Mutating a nanobody against a Funneliformis geosporum protein

The target was 16522_t:CDS:1 from Funneliformis geosporum, possibly a single domain of it: MKNRWMSELEMIKQNPGQSVSDYAQKFKMLMQRVDTTGGFGQHYIISKFIRGLSPHLMTMVVGHSPQTLDAAITKAKEIETGFTIAQPVQQQQ

The starting nanobody, numbered sequentially along its chain, was: EVQLVESGGGVVQPGGSLRLSCVASRINLGGYVMAWYRQTPGNQRDWLATINRRGGTLYADSVKGRFTVSRDNAKNTVYLQMNSLRPEDTALYYCRDFFGFYWGQGTLVTVSS

Backbone model:
């Protein structure tokens, strides 16, 4: 039955203590296995990724309105590491 | 507010057919992967079928060959055609987007002789 990866993707979230990098890697792996034809759409995928982040990161990443999954991952990593004011984030809008 | 509203449920004899509809308001279903589930009292939800934005479908083994999911984005509607119904198909049927941002209240299907 193919629904194991679909069930894992449906339920995926960043676990307590799990880094953004590890969460993102698992998320991408599941998306690749489930969405082989690109039938999900980028905004829908980004929304799920963000919803699965730890609540603190989720709130802050939503506020930056990332337009790609990679941008959402990059922003989440930057916030996780205690990003300083002096480290520029290249947000072009 | 966003609403998903299912309809088309009812009472049917074994071997019969029903067509369920799931109509959305305040979101465009065309951007979503949609799924049908069913719920019986005391049991976890059973996934039945998924349809992606491009019309690609996937089915649970228990319904494959009997159920068909389809979508009509112009009507903002997803359908579940149910054929060869059995008593064990008796359940509350509801639609949901795959990731669970939105779901309906469901429509009851009873298959009994």
């Amino acid at each position: 039955m193919k629904n194991r990866w679909m069930s894992e993707l449906e339920m995926i979230k960043q676990n307590p203590g799990q880094s953004v990098s590890d969460y993102a890697q698992k998320f991408k792996m599941l998306m690749q296995r489930v969405d082989t034809t690109g039938g999900f759409g980028q905004h829908y995928i980004i929304s799920k990724f963000i919803r699965g982040l730890s609540p603190h990161l989720m709130t802050m990443v939503v506020g930056h309105s990332p337009q790609t999954l990679d941008a959402a991952i990059t922003k989440a990593k930057e916030i996780e590491t205690g990003f300083t004011i002096a480290q520029p984030v290249q947000q072009q809008q | 507010e966003v609403q998903l509203v299912e309809s088309g449920g009812g009472v049917v004899q074994p071997g019969g057919s029903l067509r369920l509809s799931c109509v959305a308001s305040r979101i465009n279903l065309g951007g979503y992967v949609m799924a049908w589930y069913r719920q019986t009292p005391g049991n976890q939800r059973d996934w039945l079928a998924t349809i992606n934005r491009r019309g690609g479908t996937l089915y649970a083994d228990s319904v494959k060959g009997r159920f068909t999911v389809s979508r009509d984005n112009a009507k903002n509607t997803v359908y579940l055609q149910m054929n060869s119904l059995r008593p064990e198909d008796t359940a509350l049927y509801y639609c949901r987007d795959f990731f669970g941002f939105y779901w309906g209240q469901g429509t009851l299907v009873t298959v009994s002789s």

Every structure and every outcome described here was computed, and none was measured.

The first mutant changed Asn52 to Thr and Arg54 to Lys in the binder's CDR2, where both residues lay against Gly39 in a target loop. Relative to the starting design, the first incumbent, predicted binding deteriorated. Thr52 and Lys54 still touched Gly39, so the contacts did not explain the decline.

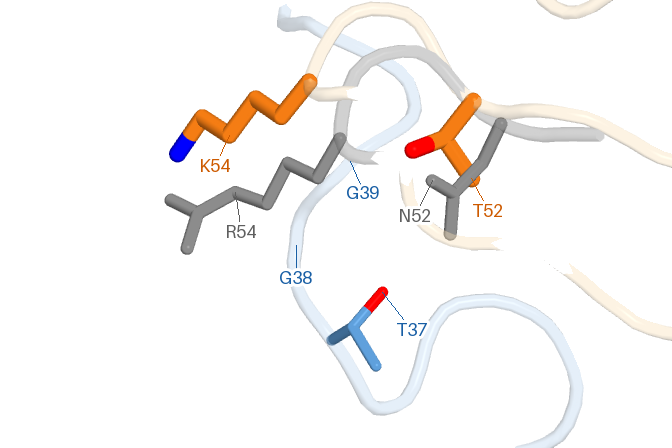
Arg54 to Lys and Asn52 to Thr beside target Thr37, Gly38 and Gly39, with old side chains gray, new ones orange and target residues blue. These views use one predicted model apiece and draw its polar contacts as dashes; a bond that most other predictions lack is treated as absent in the text.

The next mutant changed Leu58 to Phe and Tyr59 to Trp, also in CDR2. Leu58 had touched target Met6, while Tyr59 had no steady partner. Predicted binding moved sharply upward, and this mutant became the incumbent. In a shifted pose, Phe58 reached target Lys2, Met6, Val34 and Phe40, and Trp59 rested on target Asn3 with a backbone hydrogen bond. Framework residues Tyr37 and Trp47 gained packing on target Glu10, while CDR1 loosened its hold on target Tyr44. The phenyl ring probably covered a largely hydrophobic patch better than leucine, although the two mutations shared the credit.

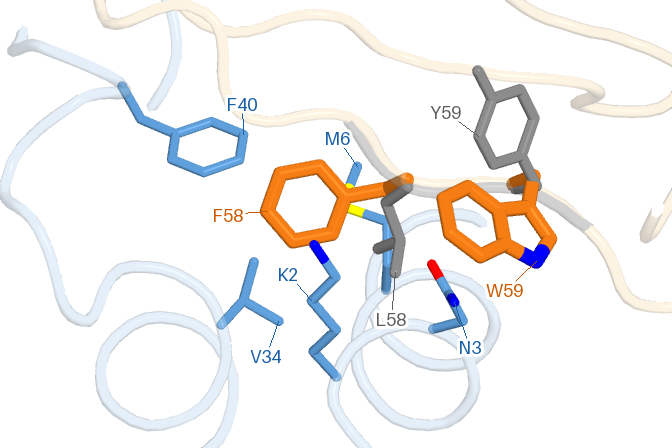
Leu58 to Phe and Tyr59 to Trp near target Lys2, Asn3, Met6, Val34 and Phe40, with the old binder laid onto the new pose.

Tyr32 to Leu in CDR1 was then paired with Phe58 to Val. Tyr32 had leaned on target His43, and Phe58 on the patch around Met6. With these mutations, the nanobody was predicted to be a much weaker binder. No reliable pose emerged, perhaps because valine was too short to span the patch.

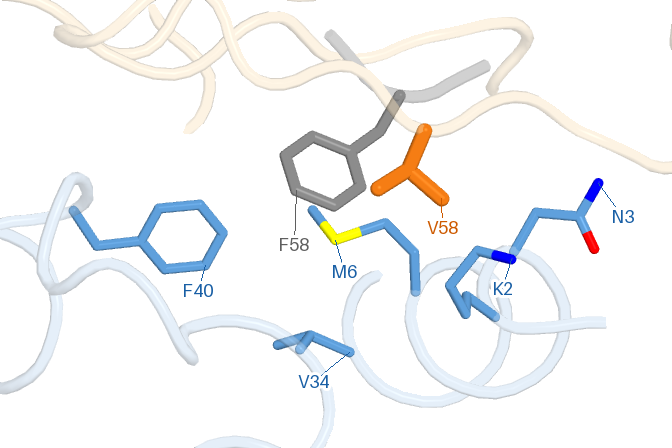
Phe58 to Val, with target Lys2, Asn3, Met6, Val34 and Phe40.

Arg53 to Ser in CDR2 came with Phe101 to Ser in CDR3. Arg53 had hydrogen-bonded to the target backbone at Gly38 and Gly39 and touched Phe40; Phe101 had rested on target Arg51 and Val62. Against the incumbent, predicted binding deteriorated greatly. The nanobody could not be placed with confidence, plausibly because two separate parts of the interface lost large side chains at once.

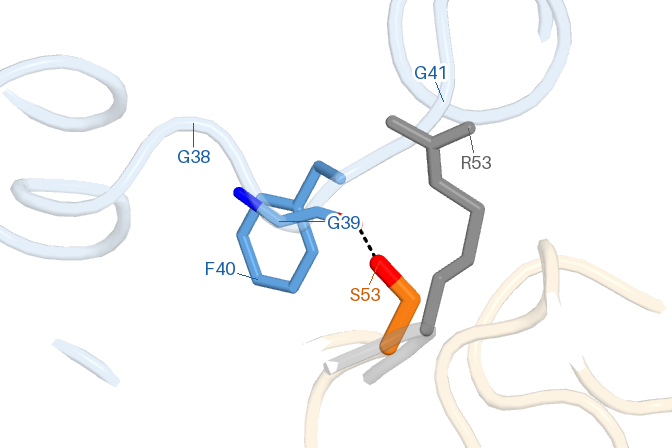
Arg53 to Ser, with target Gly38, Gly39, Phe40 and Gly41.

Another mutant combined Tyr32 to Arg with Arg54 to Lys. Tyr32 had touched target His43, while Arg54 had lain against target Thr37 and Gly39, hydrogen-bonding to the Thr37 backbone. The predicted direction was upward, and the mutant became the incumbent. Lys54 kept that bond and lay along Gly38 and Gly39. Arg32 had no steady partner, however, and the side chain of binder Arg53 lost its bonds to the loop, so the contacts offered no clear reason for the gain.

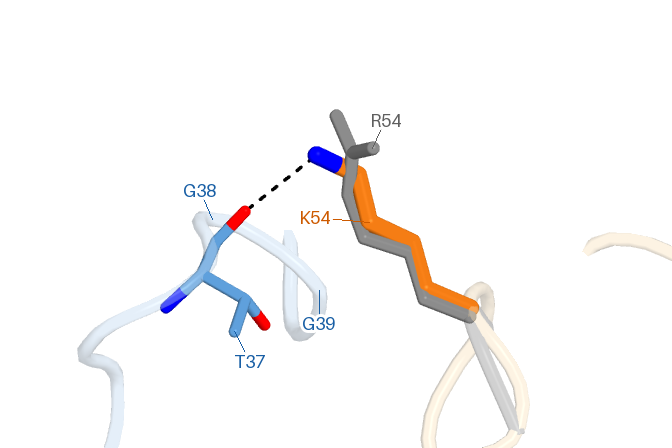
Arg54 to Lys, with target Thr37, Gly38 and Gly39.

Arg53 to Ile was tried with Phe58 to Thr. Arg53 had touched target Phe40 and shared a backbone hydrogen bond with Gly39, and Phe58 had covered the Met6 patch. The result was a far weaker predicted binder, with no dependable pose. Small, polar threonine was probably a poor substitute for a ring on this surface.

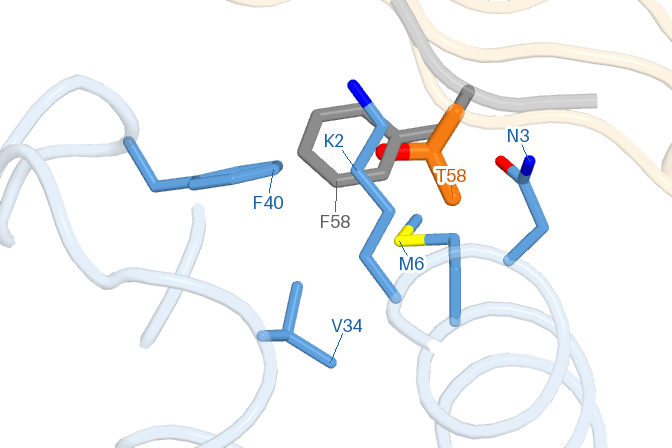
Phe58 to Thr, overlaid on the earlier pose, with target Lys2, Asn3, Met6, Val34 and Phe40.

The same two residues, which met target Phe40 between them, were next changed as Arg53 to Val and Phe58 to Val. Predicted binding again deteriorated severely, and no convincing complex formed. Two short, branched side chains may have left Phe40 poorly covered.

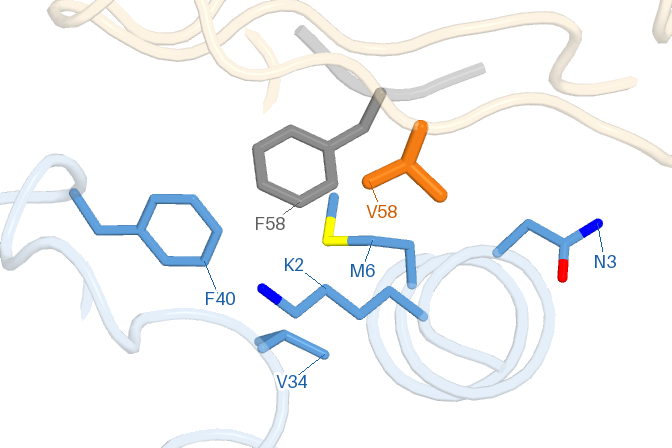
Phe58 to Val, alongside target Lys2, Asn3, Met6, Val34 and Phe40.

Val33 to Ile in CDR1 accompanied Thr57 to Glu in CDR2. Val33 had sat against target Phe40 and Tyr44, and the Thr57 backbone had hydrogen-bonded to target Lys2. Predicted binding went steeply downward. Ile33 kept both aromatic partners, but Glu57 only grazed Lys2 despite their opposite charges. Binder Phe98 gained contact with target Lys48 and Arg51 but lost its backbone bond to Ser47. Either mutation may have disturbed a close fit.

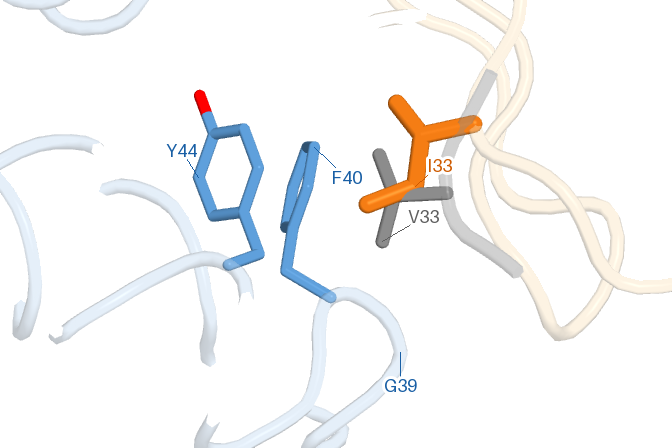
Val33 to Ile, with target Gly39, Phe40 and Tyr44.

Phe58 to Ser and Phe101 to Tyr altered the rings that lay on the target's Met6 patch and on its Arg51 and Val62, respectively. Once these were introduced, the nanobody became a much weaker binder in the prediction. Its position was uncertain. Serine removed most of the nonpolar surface at position 58, a likelier cause than the added hydroxyl at 101, though neither was tested alone.

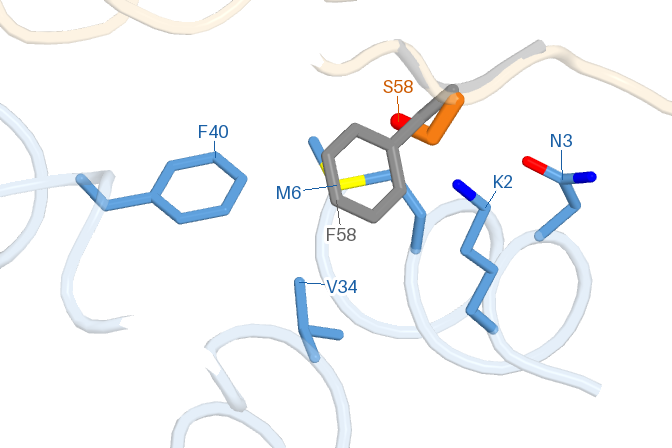
Phe58 to Ser, overlaid on the earlier pose, with target Lys2, Asn3, Met6, Val34 and Phe40.

Lys54 to Ser was combined with Phe99 to Leu in CDR3. Lys54 had bonded to the target's Thr37 backbone, and Phe99 had touched target His43. Compared with the incumbent, modelled binding deteriorated greatly. The pose shifted: Ser54 made a backbone bond with Gly39, and Leu99 met target Tyr44, Ser47 and Lys48, with a backbone bond to Arg51. Binder Thr57 and Phe58 lost touch with target Lys2, and the new contacts apparently did not compensate.

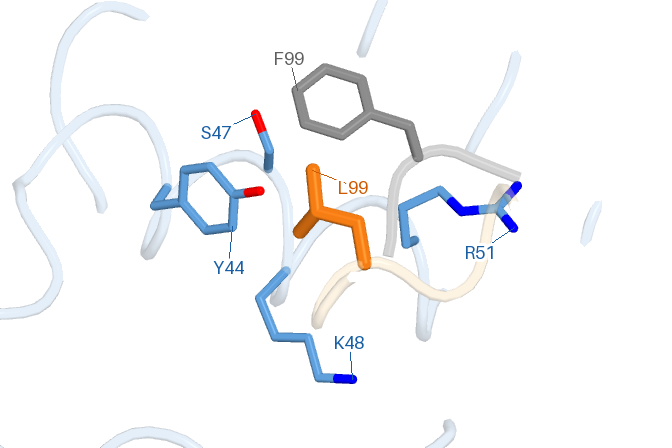
Phe99 to Leu near target Tyr44, Ser47, Lys48 and Arg51, with the old binder laid onto the new pose.

Phe58 to Leu and Phe101 to His followed, again replacing the rings on the Met6 patch and beside target Arg51 and Val62. The predicted trend was strongly downward, with no trustworthy pose. Leucine offered less surface than phenylalanine, and the more polar histidine may have suited Val62 poorly.

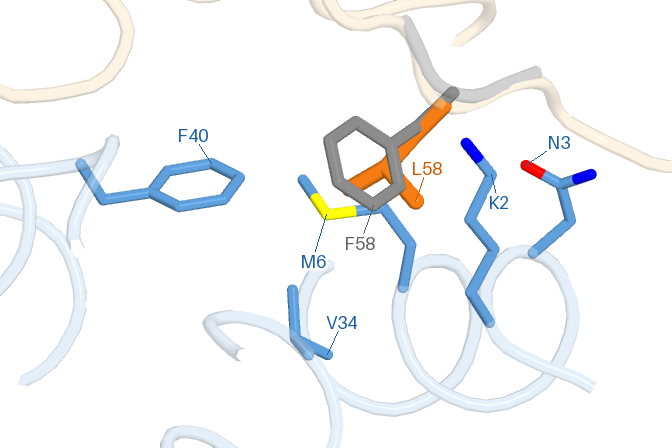
Phe58 to Leu, overlaid on the earlier pose, with target Lys2, Asn3, Met6, Val34 and Phe40.

Asn52 to Ser was then joined to Phe58 to Leu. Asn52 had touched target Gly39 and Phe40, the latter also a partner of Phe58. This made the nanobody a far weaker predicted binder. It had no well-defined placement, possibly because both smaller side chains withdrew from Phe40.

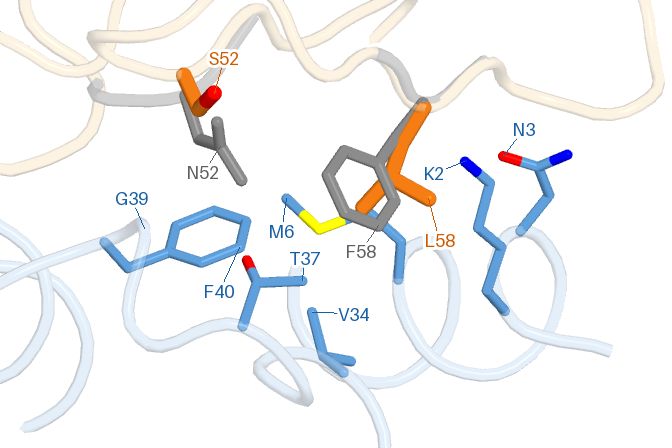
Phe58 to Leu and Asn52 to Ser, overlaid on the earlier pose, with target Lys2, Asn3, Met6, Val34, Thr37, Gly39 and Phe40.

Lys54 to Arg and Phe58 to Leu restored two starting residues, where lysine had lain along the target's glycine loop and phenylalanine on the Met6 patch. Predicted binding deteriorated heavily, and no pose was credible. Arg54 had been tolerated alongside Phe58 in an earlier incumbent, so the missing ring was the stronger suspect.

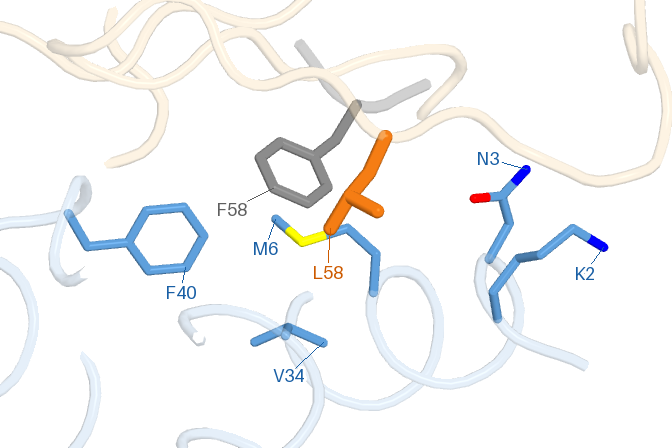
Phe58 to Leu, with target Lys2, Asn3, Met6, Val34 and Phe40.

Within CDR3, Phe99 to Met came with Phe101 to Ser. Phe99 had rested on target His43, and Phe101 on target Arg51 and Val62. The direction of predicted binding was downward. Met99 still reached His43, but Ser101 found no steady partner, and binder Gly100 lost its backbone bond to Arg51. The ring at 101 had probably helped hold this loop against the target.

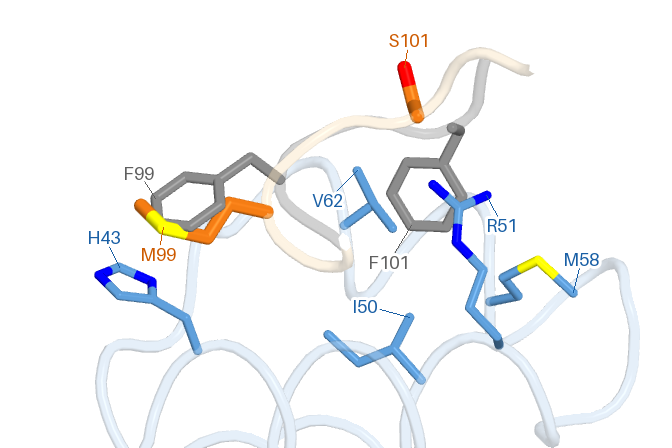
Phe101 to Ser and Phe99 to Met, with target His43, Ile50, Arg51, Met58 and Val62.

Asn52 to Asp and Phe99 to Asp placed negative charges where the binder had touched target Gly39 and Phe40, and target His43, respectively. With them, the nanobody was expected to be a weaker binder. Both aspartates kept those partners, and binder Arg53 gained contact with target Gly41. The cost may have come from partly burying charges without forming salt bridges.

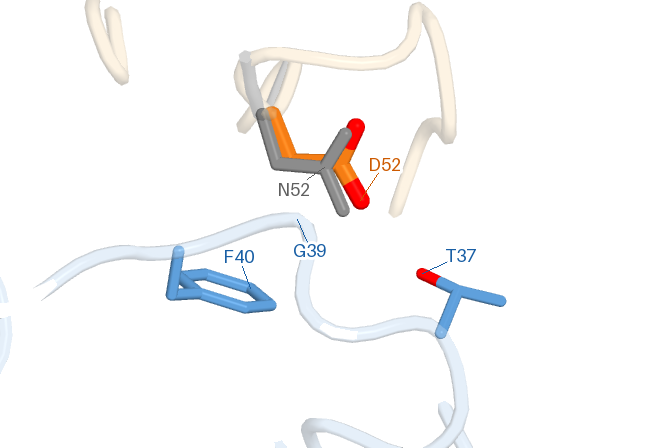
Asn52 to Asp, with target Thr37, Gly39 and Phe40.

Arg96 to Tyr and Phe101 to Leu both lay in CDR3. Arg96 had sat close to the like-charged target Arg51, and Phe101 had touched Arg51 and Val62. Relative to the incumbent, computed binding deteriorated. Tyr96 only brushed target Ser47 and Arg51, and Leu101 scarcely reached Ser47. The backbone bonds from binder Phe98 to Ser47 and Gly100 to Arg51 disappeared, losses that seemingly outweighed any relief of charge repulsion.

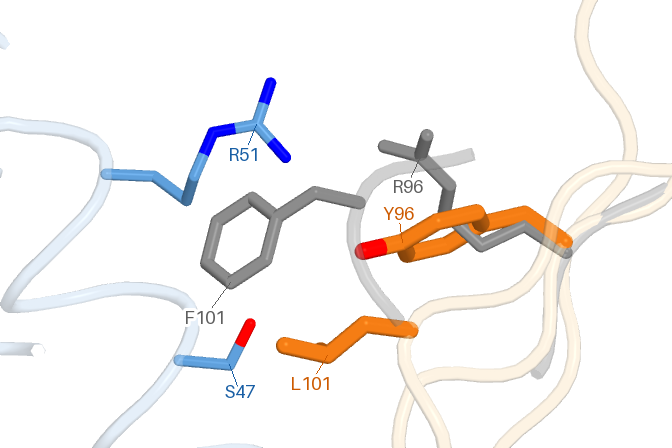
Phe101 to Leu and Arg96 to Tyr near target Ser47 and Arg51, with the old binder laid onto the new pose.

Asn52 to Gly and Phe58 to Ile replaced the residues lying on target Gly39 and Phe40 and on the Met6 patch. Predicted binding turned sharply downward, and the placement was unresolved. Glycine removed a side chain and may have loosened CDR2, while isoleucine lacked the breadth of a ring.

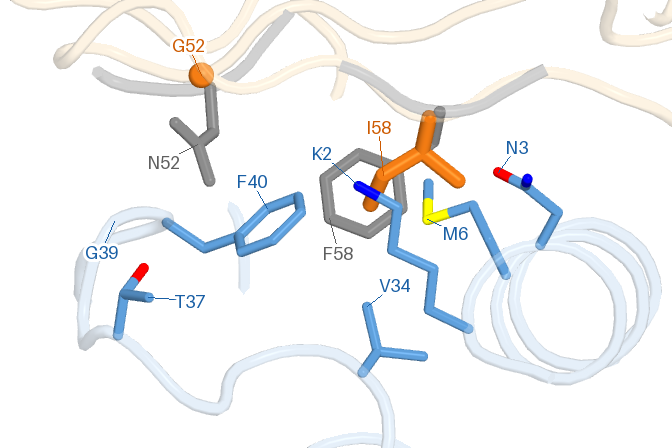
Phe58 to Ile and Asn52 to Gly, overlaid on the earlier pose, with target Lys2, Asn3, Met6, Val34, Thr37, Gly39 and Phe40.

Lys54 to Leu was paired with Phe58 to Ile. Lys54 had bonded to the target's Thr37 backbone, and Phe58 had spanned target Lys2, Met6, Val34 and Phe40. The nanobody became a much weaker predicted binder. In a shifted pose, Leu54 barely met Gly39 and Ile58 touched only Val34. CDR1 regained contacts with target Tyr44, but binder Trp47 left target Ser7 and Glu10. Leucine's side chain could not donate a hydrogen bond, and isoleucine appeared too small for the patch.

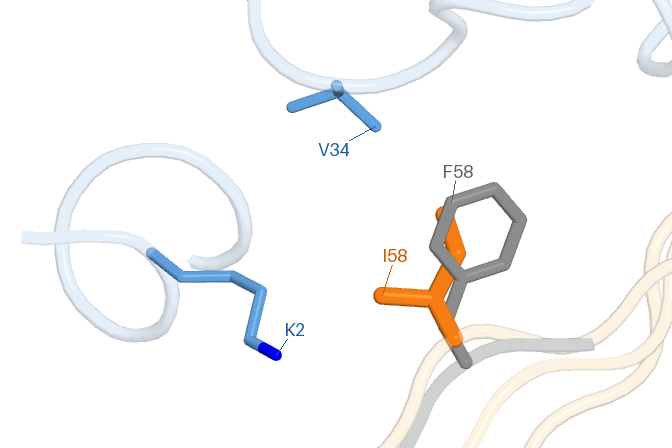
Phe58 to Ile near target Lys2 and Val34, with the old binder laid onto the new pose.

The best design overall therefore carried Tyr32 to Arg, Arg54 to Lys, Leu58 to Phe and Tyr59 to Trp. It had a confidently modelled interface and was predicted to bind far better than the start. Its sequence was: EVQLVESGGGVVQPGGSLRLSCVASRINLGGRVMAWYRQTPGNQRDWLATINRKGGTFWADSVKGRFTVSRDNAKNTVYLQMNSLRPEDTALYYCRDFFGFYWGQGTLVTVSS

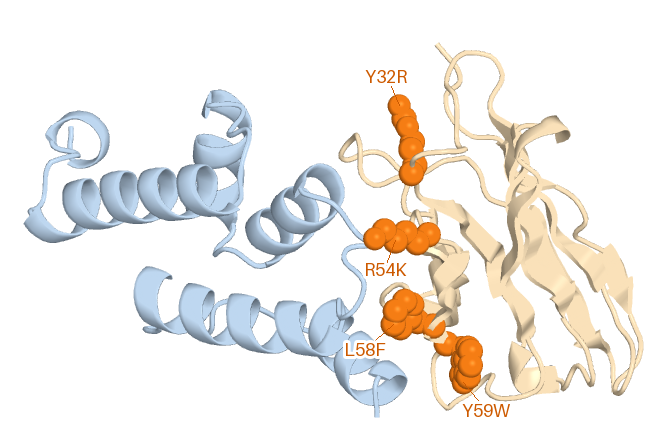
The final complex, with the target pale blue, the binder pale orange and side chains that differ from the start as orange spheres.

Above all, the predictions favored a broad aromatic side chain at binder position 58, covering target Lys2, Met6, Val34 and Phe40. Every mutant with a smaller residue there fared far worse than its incumbent, although each carried a second mutation. Beside it, they favored keeping Thr57 and Trp59, whose backbones bonded to target Lys2 and Asn3, and framework Tyr37 and Trp47 against target Glu10.

Along the target's glycine loop, the favored residues were neutral Asn52, long Arg53, and a long hydrogen-bond donor such as Lys54. Compact Val33 suited target Phe40 and Tyr44. In CDR3, Phe98, Phe99 and Phe101 covered target Tyr44, His43, and Arg51 with Val62, respectively, supported by backbone bonds to Ser47 and Arg51. With the caution that all mutations came in pairs, the predictions argued against shrinking the rings at 58, 99 and 101, shortening Arg53, or introducing acidic side chains at 52, 57 and 99.